The target was an acylphosphatase from Campylobacterota.

Target sequence: MEWYRFIIFGKVQGVFYRKFVSQAMMKKHYKGYIQNLDDGTVEVVAEVFDDDFNTFMAILNEGSPSSLVEDIQYEIIDDAEFTTDGFEIRY

Starting nanobody, numbered sequentially along the chain: QWQLVESGGGLVQAGGSLRLSCTASGFSIINATLGWYRQTAGNEREWVAFISVDGSTIYADSVKGRFTISRDNAKNTVYLQMNSLKPEDTAVYYCAADDQKDLLDSWGQGTPVTVSS

A model of the two together, with the target as the first chain:
Amino acid sequence: MEWYRFIIFGKVQGVFYRKFVSQAMMKKHYKGYIQNLDDGTVEVVAEVFDDDFNTFMAILNEGSPSSLVEDIQYEIIDDAEFTTDGFEIRY
Amino acid sequence: QWQLVESGGGLVQAGGSLRLSCTASGFSIINATLGWYRQTAGNEREWVAFISVDGSTIYADSVKGRFTISRDNAKNTVYLQMNSLKPEDTAVYYCAADDQKDLLDSWGQGTPVTVSS
């Protein structure tokens, strides 16, 4: 298991992307957060187990009915800390 | 604090029509994508229709050709015209907004729709 930061590019803000992604992550009991960034991208920081990576990517790529994901960049990160056991939307 | 308040639901026979309204307060819908969702007992909310800032619309397959989403930015209101209603359209209907800056993080009470056969 590793902590990942994903940056999602495309038509991903103002299209219910965060709402659909967070609902899917909560349904799977994944831990992390999702946030719009000022540059028009979406950031997802999450605890990802090896067996779950493909499911994570599928959720991020599917997004919402109105979204269009053009690229997903990701990296393993250190020291991501959460006070909750769930998935949250940050503003 | 912003709110979305749904209205216009009721009891209608199959084949009938209803028009739902959703009025925003505390924020302007002019820069938001608006949507309608519905929920049946014991199930998750499902999306029904979205309308973007430029007026573009998208519909769930189950409602295409029967439902029409529209917006009136001057009244800060989104509508759902529901025609040719079926018993499977029975649900509580909720509206939502996404304005890129803020996420709608709460649901109102919704407006119940019952379609009898």

All structures and binding changes described here are computational predictions, not experimental observations.

The first design made the substitution A97Y in CDR3 of the starting nanobody, which served as the initial reference. Ala97 only grazed target Phe16. Predicted affinity decreased. The tyrosine added no contact, and binder Leu103 lost its packing against target Arg18, suggesting that the larger ring disturbed the loop.

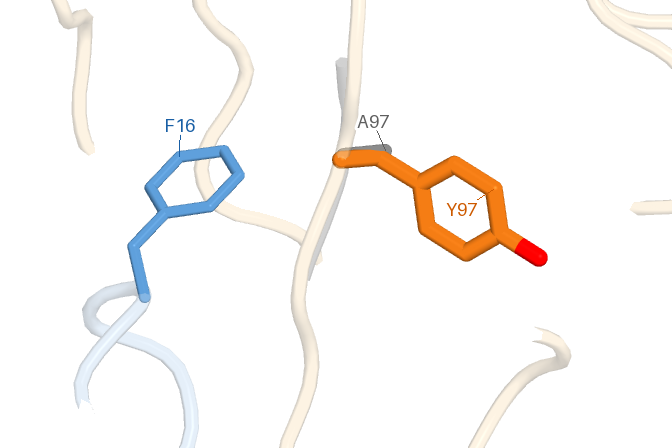
A97Y near target Phe16, with the old side chain gray, the new one orange and target residues blue. Here and below, any dashes link polar atoms that lie close in one sampled model; the discussion ignores those that don't recur across predictions.

G35W/K101V changed two residues at the fringe of contact: Gly35 in CDR1, near target Phe16, and Lys101 in CDR3, near target Tyr91. The result was a large predicted loss. No reliable binding pose emerged; the tryptophan may have been too bulky, but its effect could not be separated from that of the valine.

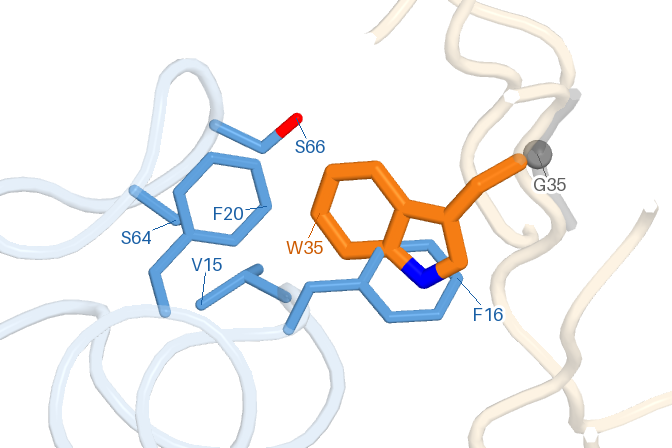
G35W laid onto the reference pose, beside target Val15, Phe16 and Phe20.

Q100V/D102G/L103R altered CDR3. Gln100 had rested against target Gln13 and Gly14, with a backbone hydrogen bond to Asn36. Asp102 had skimmed target Arg18 and Tyr91, while Leu103 packed against both and against Lys19. Predicted affinity was essentially unchanged. Val100 kept the contact with target Gln13 and the backbone bond, and Arg103 retained only target Tyr91. Backbone bonds need no particular side chain, which may partly explain the tolerance. The reference was kept.

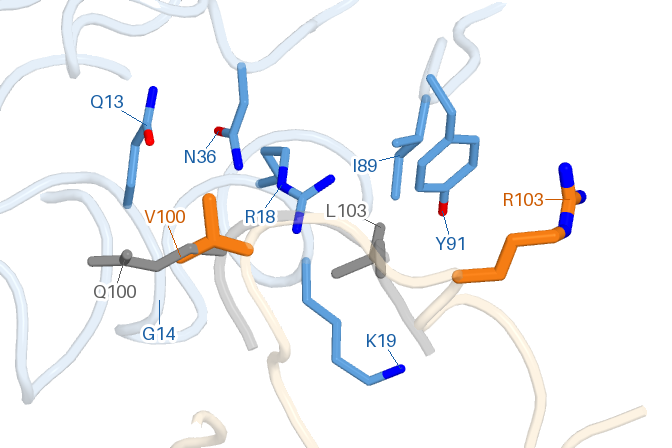
Q100V and L103R with target Gln13, Arg18, Asn36 and Tyr91.

In CDR2, F50L/S52L replaced Phe50, which lay against target Phe16, Phe20 and Pro65, and Ser52, which had no lasting contact. This gave a predicted gain, and the design became the reference. Leu50 still met target Phe16 and Pro65, and Leu52 reached target Ser66. The added packing at position 52 was a plausible cause, although neither substitution was tested alone.

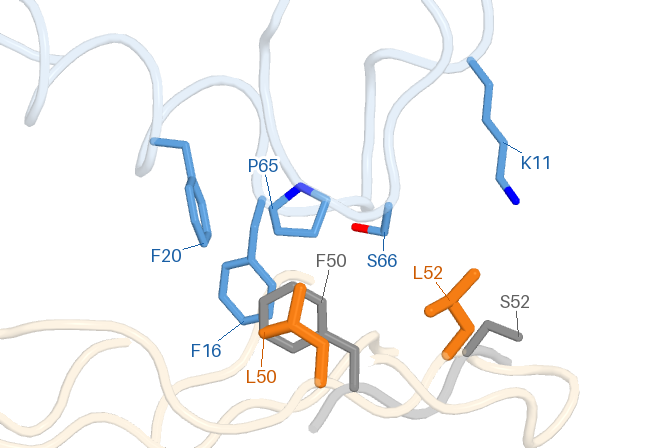
F50L and S52L with target Phe16, Phe20, Pro65 and Ser66.

G35Y/I58L put a ring in place of Gly35, next to target Phe16, and reshaped Ile58, a CDR2 residue touching target Pro65 and Ser66. Predicted affinity fell sharply. The nanobody could not be placed with confidence, so no contacts were available to explain the loss.

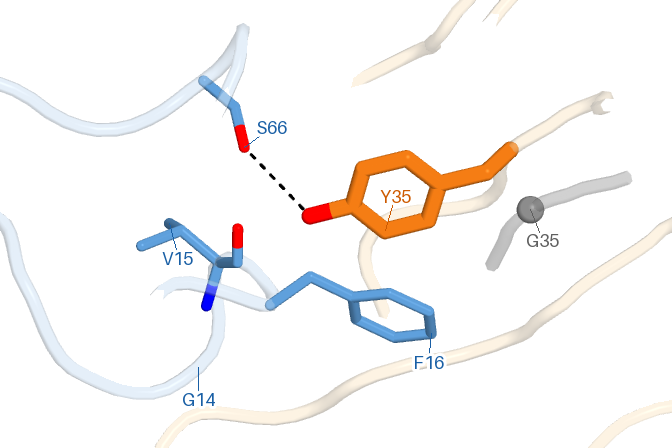
G35Y with target Gly14, Val15, Phe16 and Ser66.

The next design made G35Y alone, again replacing the glycine that brushed target Phe16. A large predicted loss followed, with no dependable pose. The tyrosine was therefore sufficient to do the damage in this background, perhaps because its neighbors could not accommodate the ring.

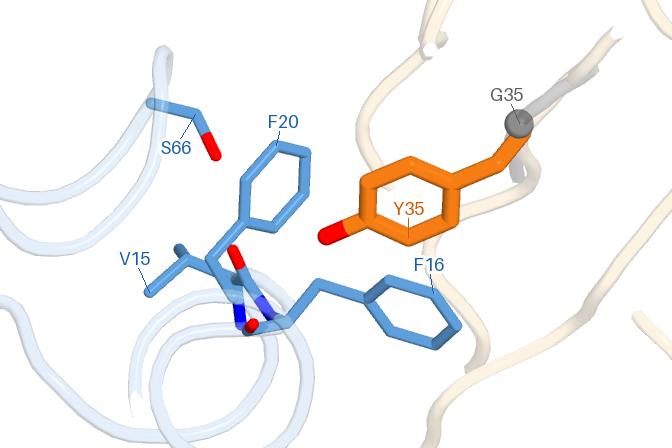
G35Y with target Val15, Phe16, Phe20 and Ser66.

D98K reversed a charge in CDR3. Asp98 had packed against target Gly14 and Phe16, hydrogen-bonded to the backbone of Val15 and Phe16, and formed a salt bridge with Arg18. Predicted affinity decreased greatly, and the pose became uncertain. A carboxylate can accept hydrogen bonds from backbone amides while pairing with arginine. Lysine can do neither, and was probably also repelled by target Arg18.

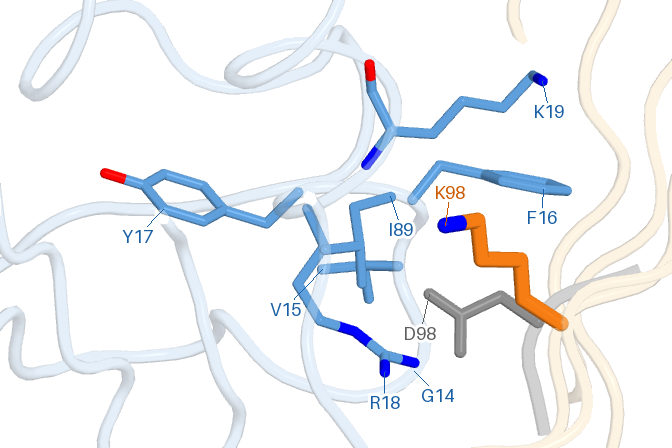
D98K laid onto the reference pose, with target Gly14, Val15, Phe16 and Arg18.

D98Q/D102E/L103W changed the same hydrogen-bonding aspartate, along with Asp102, at the edge of target Arg18 and Tyr91, and Leu103, then against target Phe16, Lys19 and Tyr91. The predicted loss was large, and no convincing complex was obtained. Removing the charge at position 98 was a likely cause, though the other substitutions may have contributed.

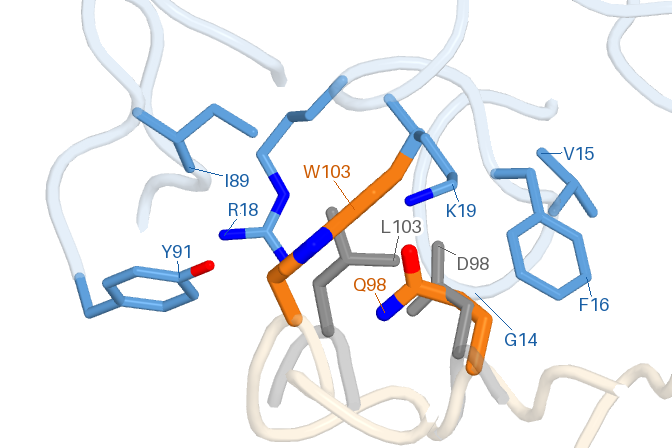
D98Q and L103W with target Phe16, Arg18, Lys19 and Tyr91.

L34Y enlarged a CDR1 residue that scarcely met target Phe16. Predicted affinity dropped steeply. Tyr34 remained marginal to the interface, but other contacts shifted: binder Asp102 and Asp105 gained packing with target Tyr91, while binder Tyr37, Gln100 and Leu103 lost interactions with target Lys19, Arg18 and Phe16, respectively. This position usually points into the nanobody core, so the ring may have distorted the binding surface from beneath.

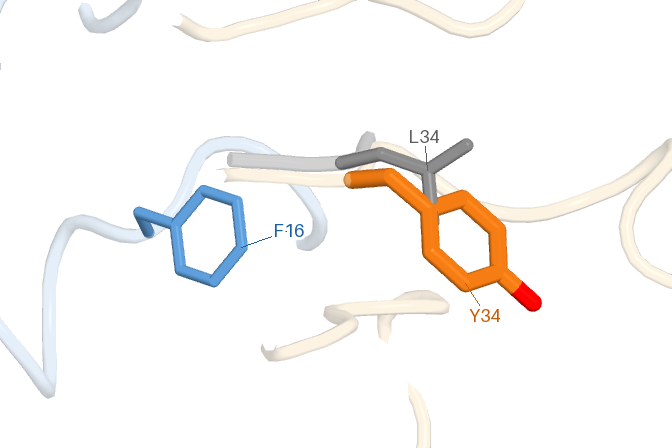
L34Y with target Phe16.

T33A shortened a CDR1 threonine that packed against target Phe16 and hydrogen-bonded to the backbone of target Gly14. Predicted affinity increased, making this the new reference. Ala33 kept the packing without the bond. Binder Leu103 exchanged target Phe16 for Ile89, and binder Asp98 lost its bond to target Val15. These contacts did not clearly explain the gain, but a smaller side chain may have fitted more easily against the target loop. A hydrogen bond does not always repay the cost of burying a polar group.

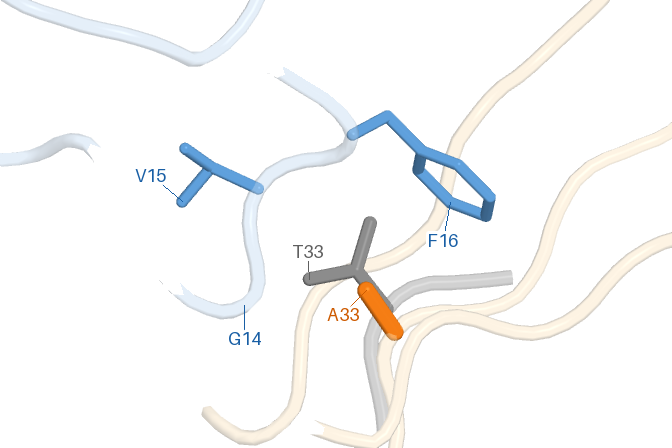
T33A with target Gly14, Val15 and Phe16.

L52H/D98T replaced Leu52, then touching target Val15 and Ser66, and Asp98, which held the backbone of target Phe16 and the charge of Arg18. There was a large predicted loss, with no well-defined pose. Threonine is neutral and probably could not stand in for the carboxylate, although the more polar histidine could also have been costly.

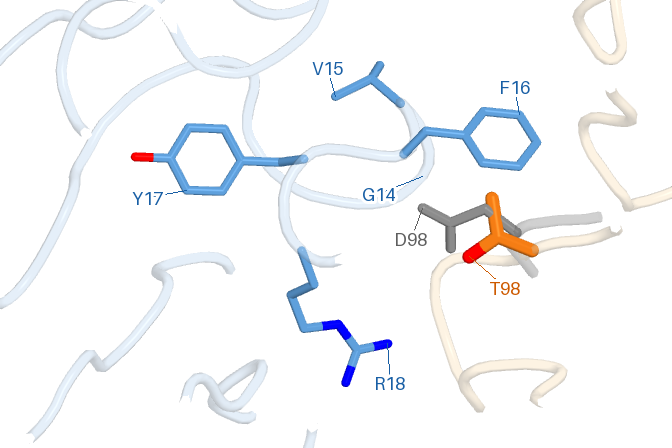
D98T with target Gly14 through Arg18.

A33P/L50I changed Ala33, against target Phe16, and Leu50, which in this reference met target Phe16, Phe20 and Pro65. Predicted affinity was much lower. Pro33 added a contact with target Gly14, but Ile50 lost target Pro65. Binder Ile58 also left target Ser66, and binder Gln100 lost its backbone bonds to target Arg18 and Asn36. Proline and the beta-branched isoleucine both restrict local geometry, so either might have shifted how the nanobody sat.

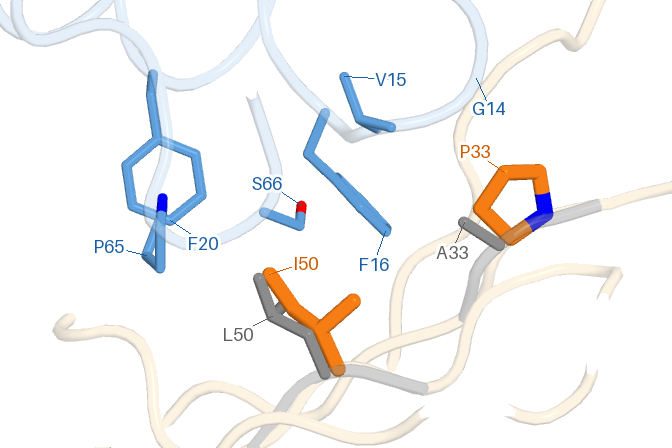
A33P and L50I with target Gly14, Phe16, Phe20 and Pro65.

G35Y was then made in the reference carrying Ala33, where Gly35 still made only glancing contact with target Phe16. It brought a predicted loss, milder than before. Tyr35 now settled against target Phe16 and Phe20, while binder Tyr37 lost target Lys19. The smaller residue at position 33 may have helped the ring fit, without making it an advantage.

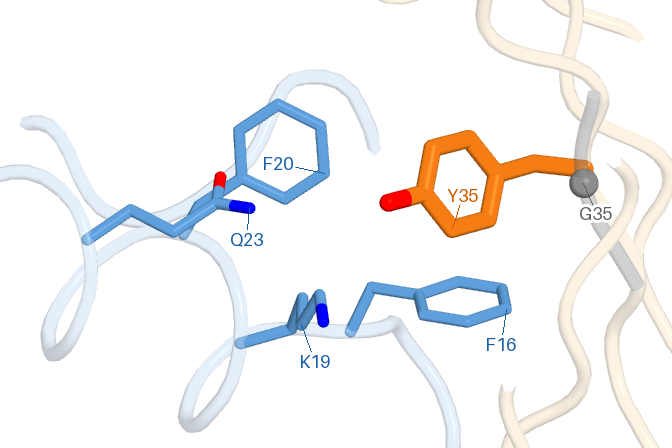
G35Y with target Phe16, Lys19, Phe20 and Gln23.

D102G/L103Y replaced Asp102, loosely adjacent to target Arg18 and Tyr91, and Leu103, in contact with target Arg18, Lys19 and Ile89. Predicted affinity stayed about level, and the substitutions were not carried forward. The Gly102 backbone bonded to target Tyr91, whereas Tyr103 found no stable partner. Binder Gln100 lost its backbone bonds, but binder Asp98 and Asp99 gained bonds to target Val15 and Arg18, respectively. This part of CDR3 appeared able to trade one set of contacts for another.

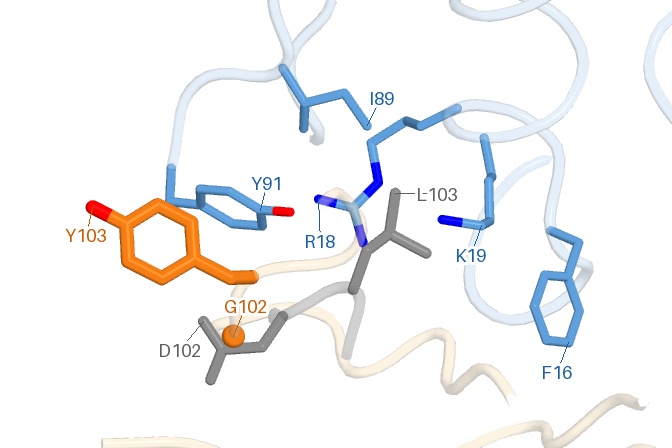
D102G and L103Y with target Arg18, Lys19, Ile89 and Tyr91.

G35Y/L50F/L104Y spanned all three CDRs. Gly35 had lain just within reach of target Phe16, Leu50 had covered target Phe16, Phe20 and Pro65, and Leu104 had made no persistent contact. The combination produced a predicted gain and became the reference. Tyr35 packed against target Phe16, Lys19 and Phe20, taking over the Lys19 contact from binder Tyr37. Phe50 kept the leucine's partners and added target Ser66, while Tyr104 stayed off the target. Since G35Y alone had been unfavorable, the gain depended on at least one accompanying substitution. The rings at 35 and 50 may have covered the hydrophobic patch better together, but an indirect effect of Tyr104 remained possible.

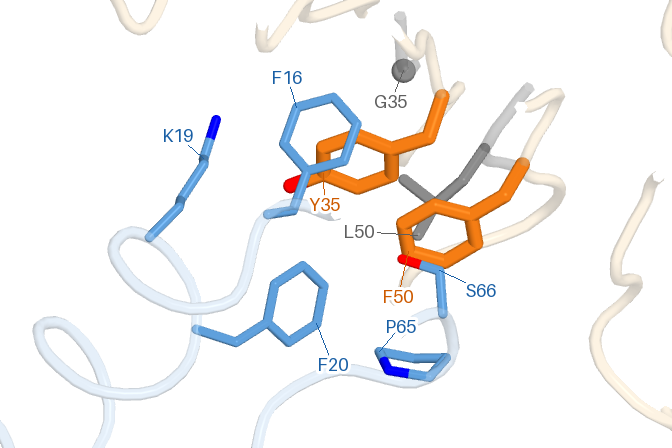
G35Y and L50F with target Phe16, Lys19, Phe20, Pro65 and Ser66.

A33L/F50Y enlarged Ala33, on target Phe16, and added a hydroxyl to Phe50, on target Phe16, Phe20, Pro65 and Ser66. Predicted affinity decreased sharply, leaving no trustworthy pose. Crowding at position 33 would agree with the earlier preference for alanine, although burying the new hydroxyl might also have carried a penalty.

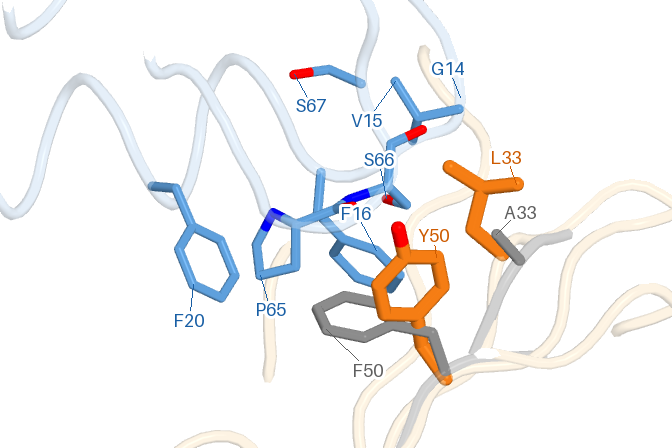
A33L and F50Y laid onto the reference pose, with target Gly14, Phe16, Phe20 and Pro65.

D98F put an aromatic ring in place of the aspartate bonded to target Val15, Phe16 and Arg18. A large predicted loss resulted, and the binding mode was unresolved. Hydrophobic bulk apparently could not compensate for the missing hydrogen bonds and salt bridge.

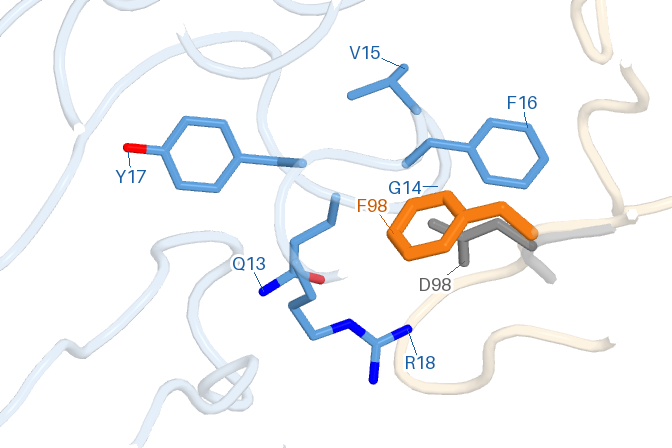
D98F laid onto the reference pose, with target Gln13 through Arg18.

Y35V removed the ring that lay across target Phe16, Lys19 and Phe20. There was no appreciable predicted change, and the reference kept its tyrosine. Val35 touched only target Phe16, and binder Tyr37 regained target Lys19. A modest hydrophobic side chain thus seemed sufficient here, with a neighbor recovering part of the contact.

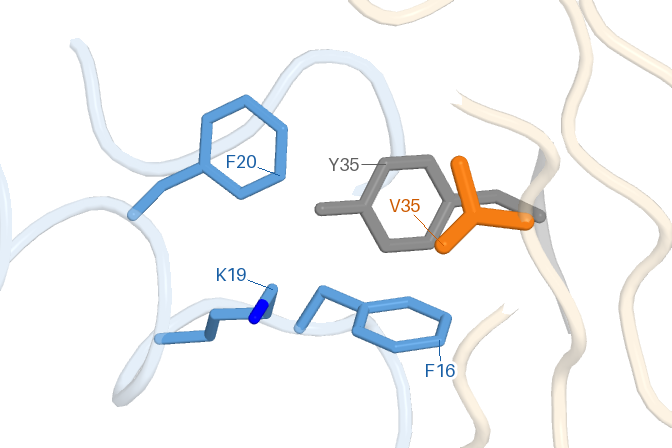
Y35V with target Phe16, Lys19 and Phe20.

D98M exchanged Asp98, with its bonds to the target backbone and its salt bridge to target Arg18, for a flexible, nonpolar residue. Predicted affinity fell far below that of the reference, and no pose could be assigned reliably. As with the other replacements here, loss of the carboxylate was the simplest explanation.

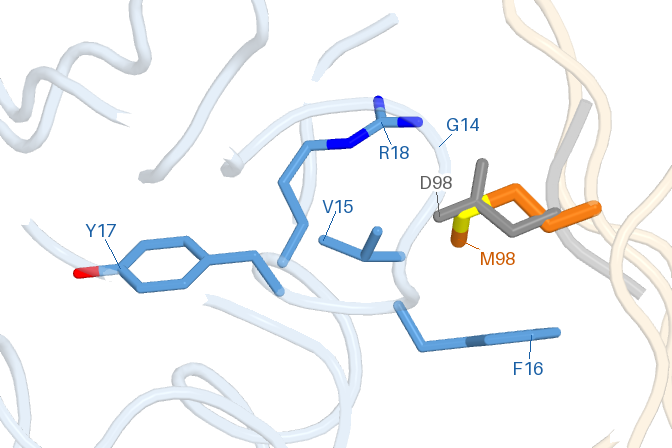
D98M with target Gly14, Val15, Phe16 and Arg18.

The best design overall was the one produced by G35Y/L50F/L104Y. Because Phe50 had been restored, it differed from the start by T33A/G35Y/S52L/L104Y, which together gave a large predicted gain and a confidently modelled interface.

Its sequence: QWQLVESGGGLVQAGGSLRLSCTASGFSIINAALYWYRQTAGNEREWVAFILVDGSTIYADSVKGRFTISRDNAKNTVYLQMNSLKPEDTAVYYCAADDQKDLYDSWGQGTPVTVSS

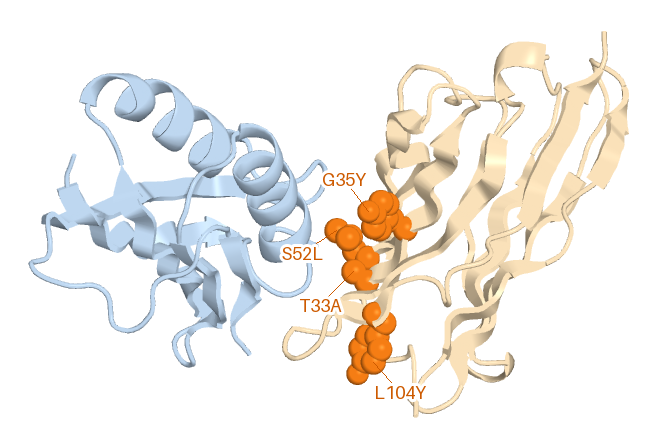
The whole final complex, with the target pale blue, the binder pale orange and side chains that differ from the start as orange spheres.

Above all, the predictions favored aspartate at binder position 98, where a short, negatively charged side chain met the backbone of target Val15 and Phe16 and paired with target Arg18. Every design that replaced it suffered a large predicted loss. They also favored hydrophobic cover for target Phe16, Phe20, Pro65 and neighboring Ser66, supplied by binder Ala33, Tyr35, Trp47, Phe50, Leu52 and Ile58. Position 33 did best when small. Position 35 depended on its surroundings: tyrosine and valine served about equally alongside Ala33, Phe50 and Tyr104, but designs with large rings there fared poorly in other backgrounds.

Binder positions 100, 102 and 103, near target Gln13, Arg18 and Tyr91, tolerated quite different side chains in the combinations that kept Asp98. The predictions argued against tyrosine at binder positions 34 and 97, where it added bulk without new contact of its own, and against the paired changes that put proline or leucine at 33 with isoleucine or tyrosine at 50.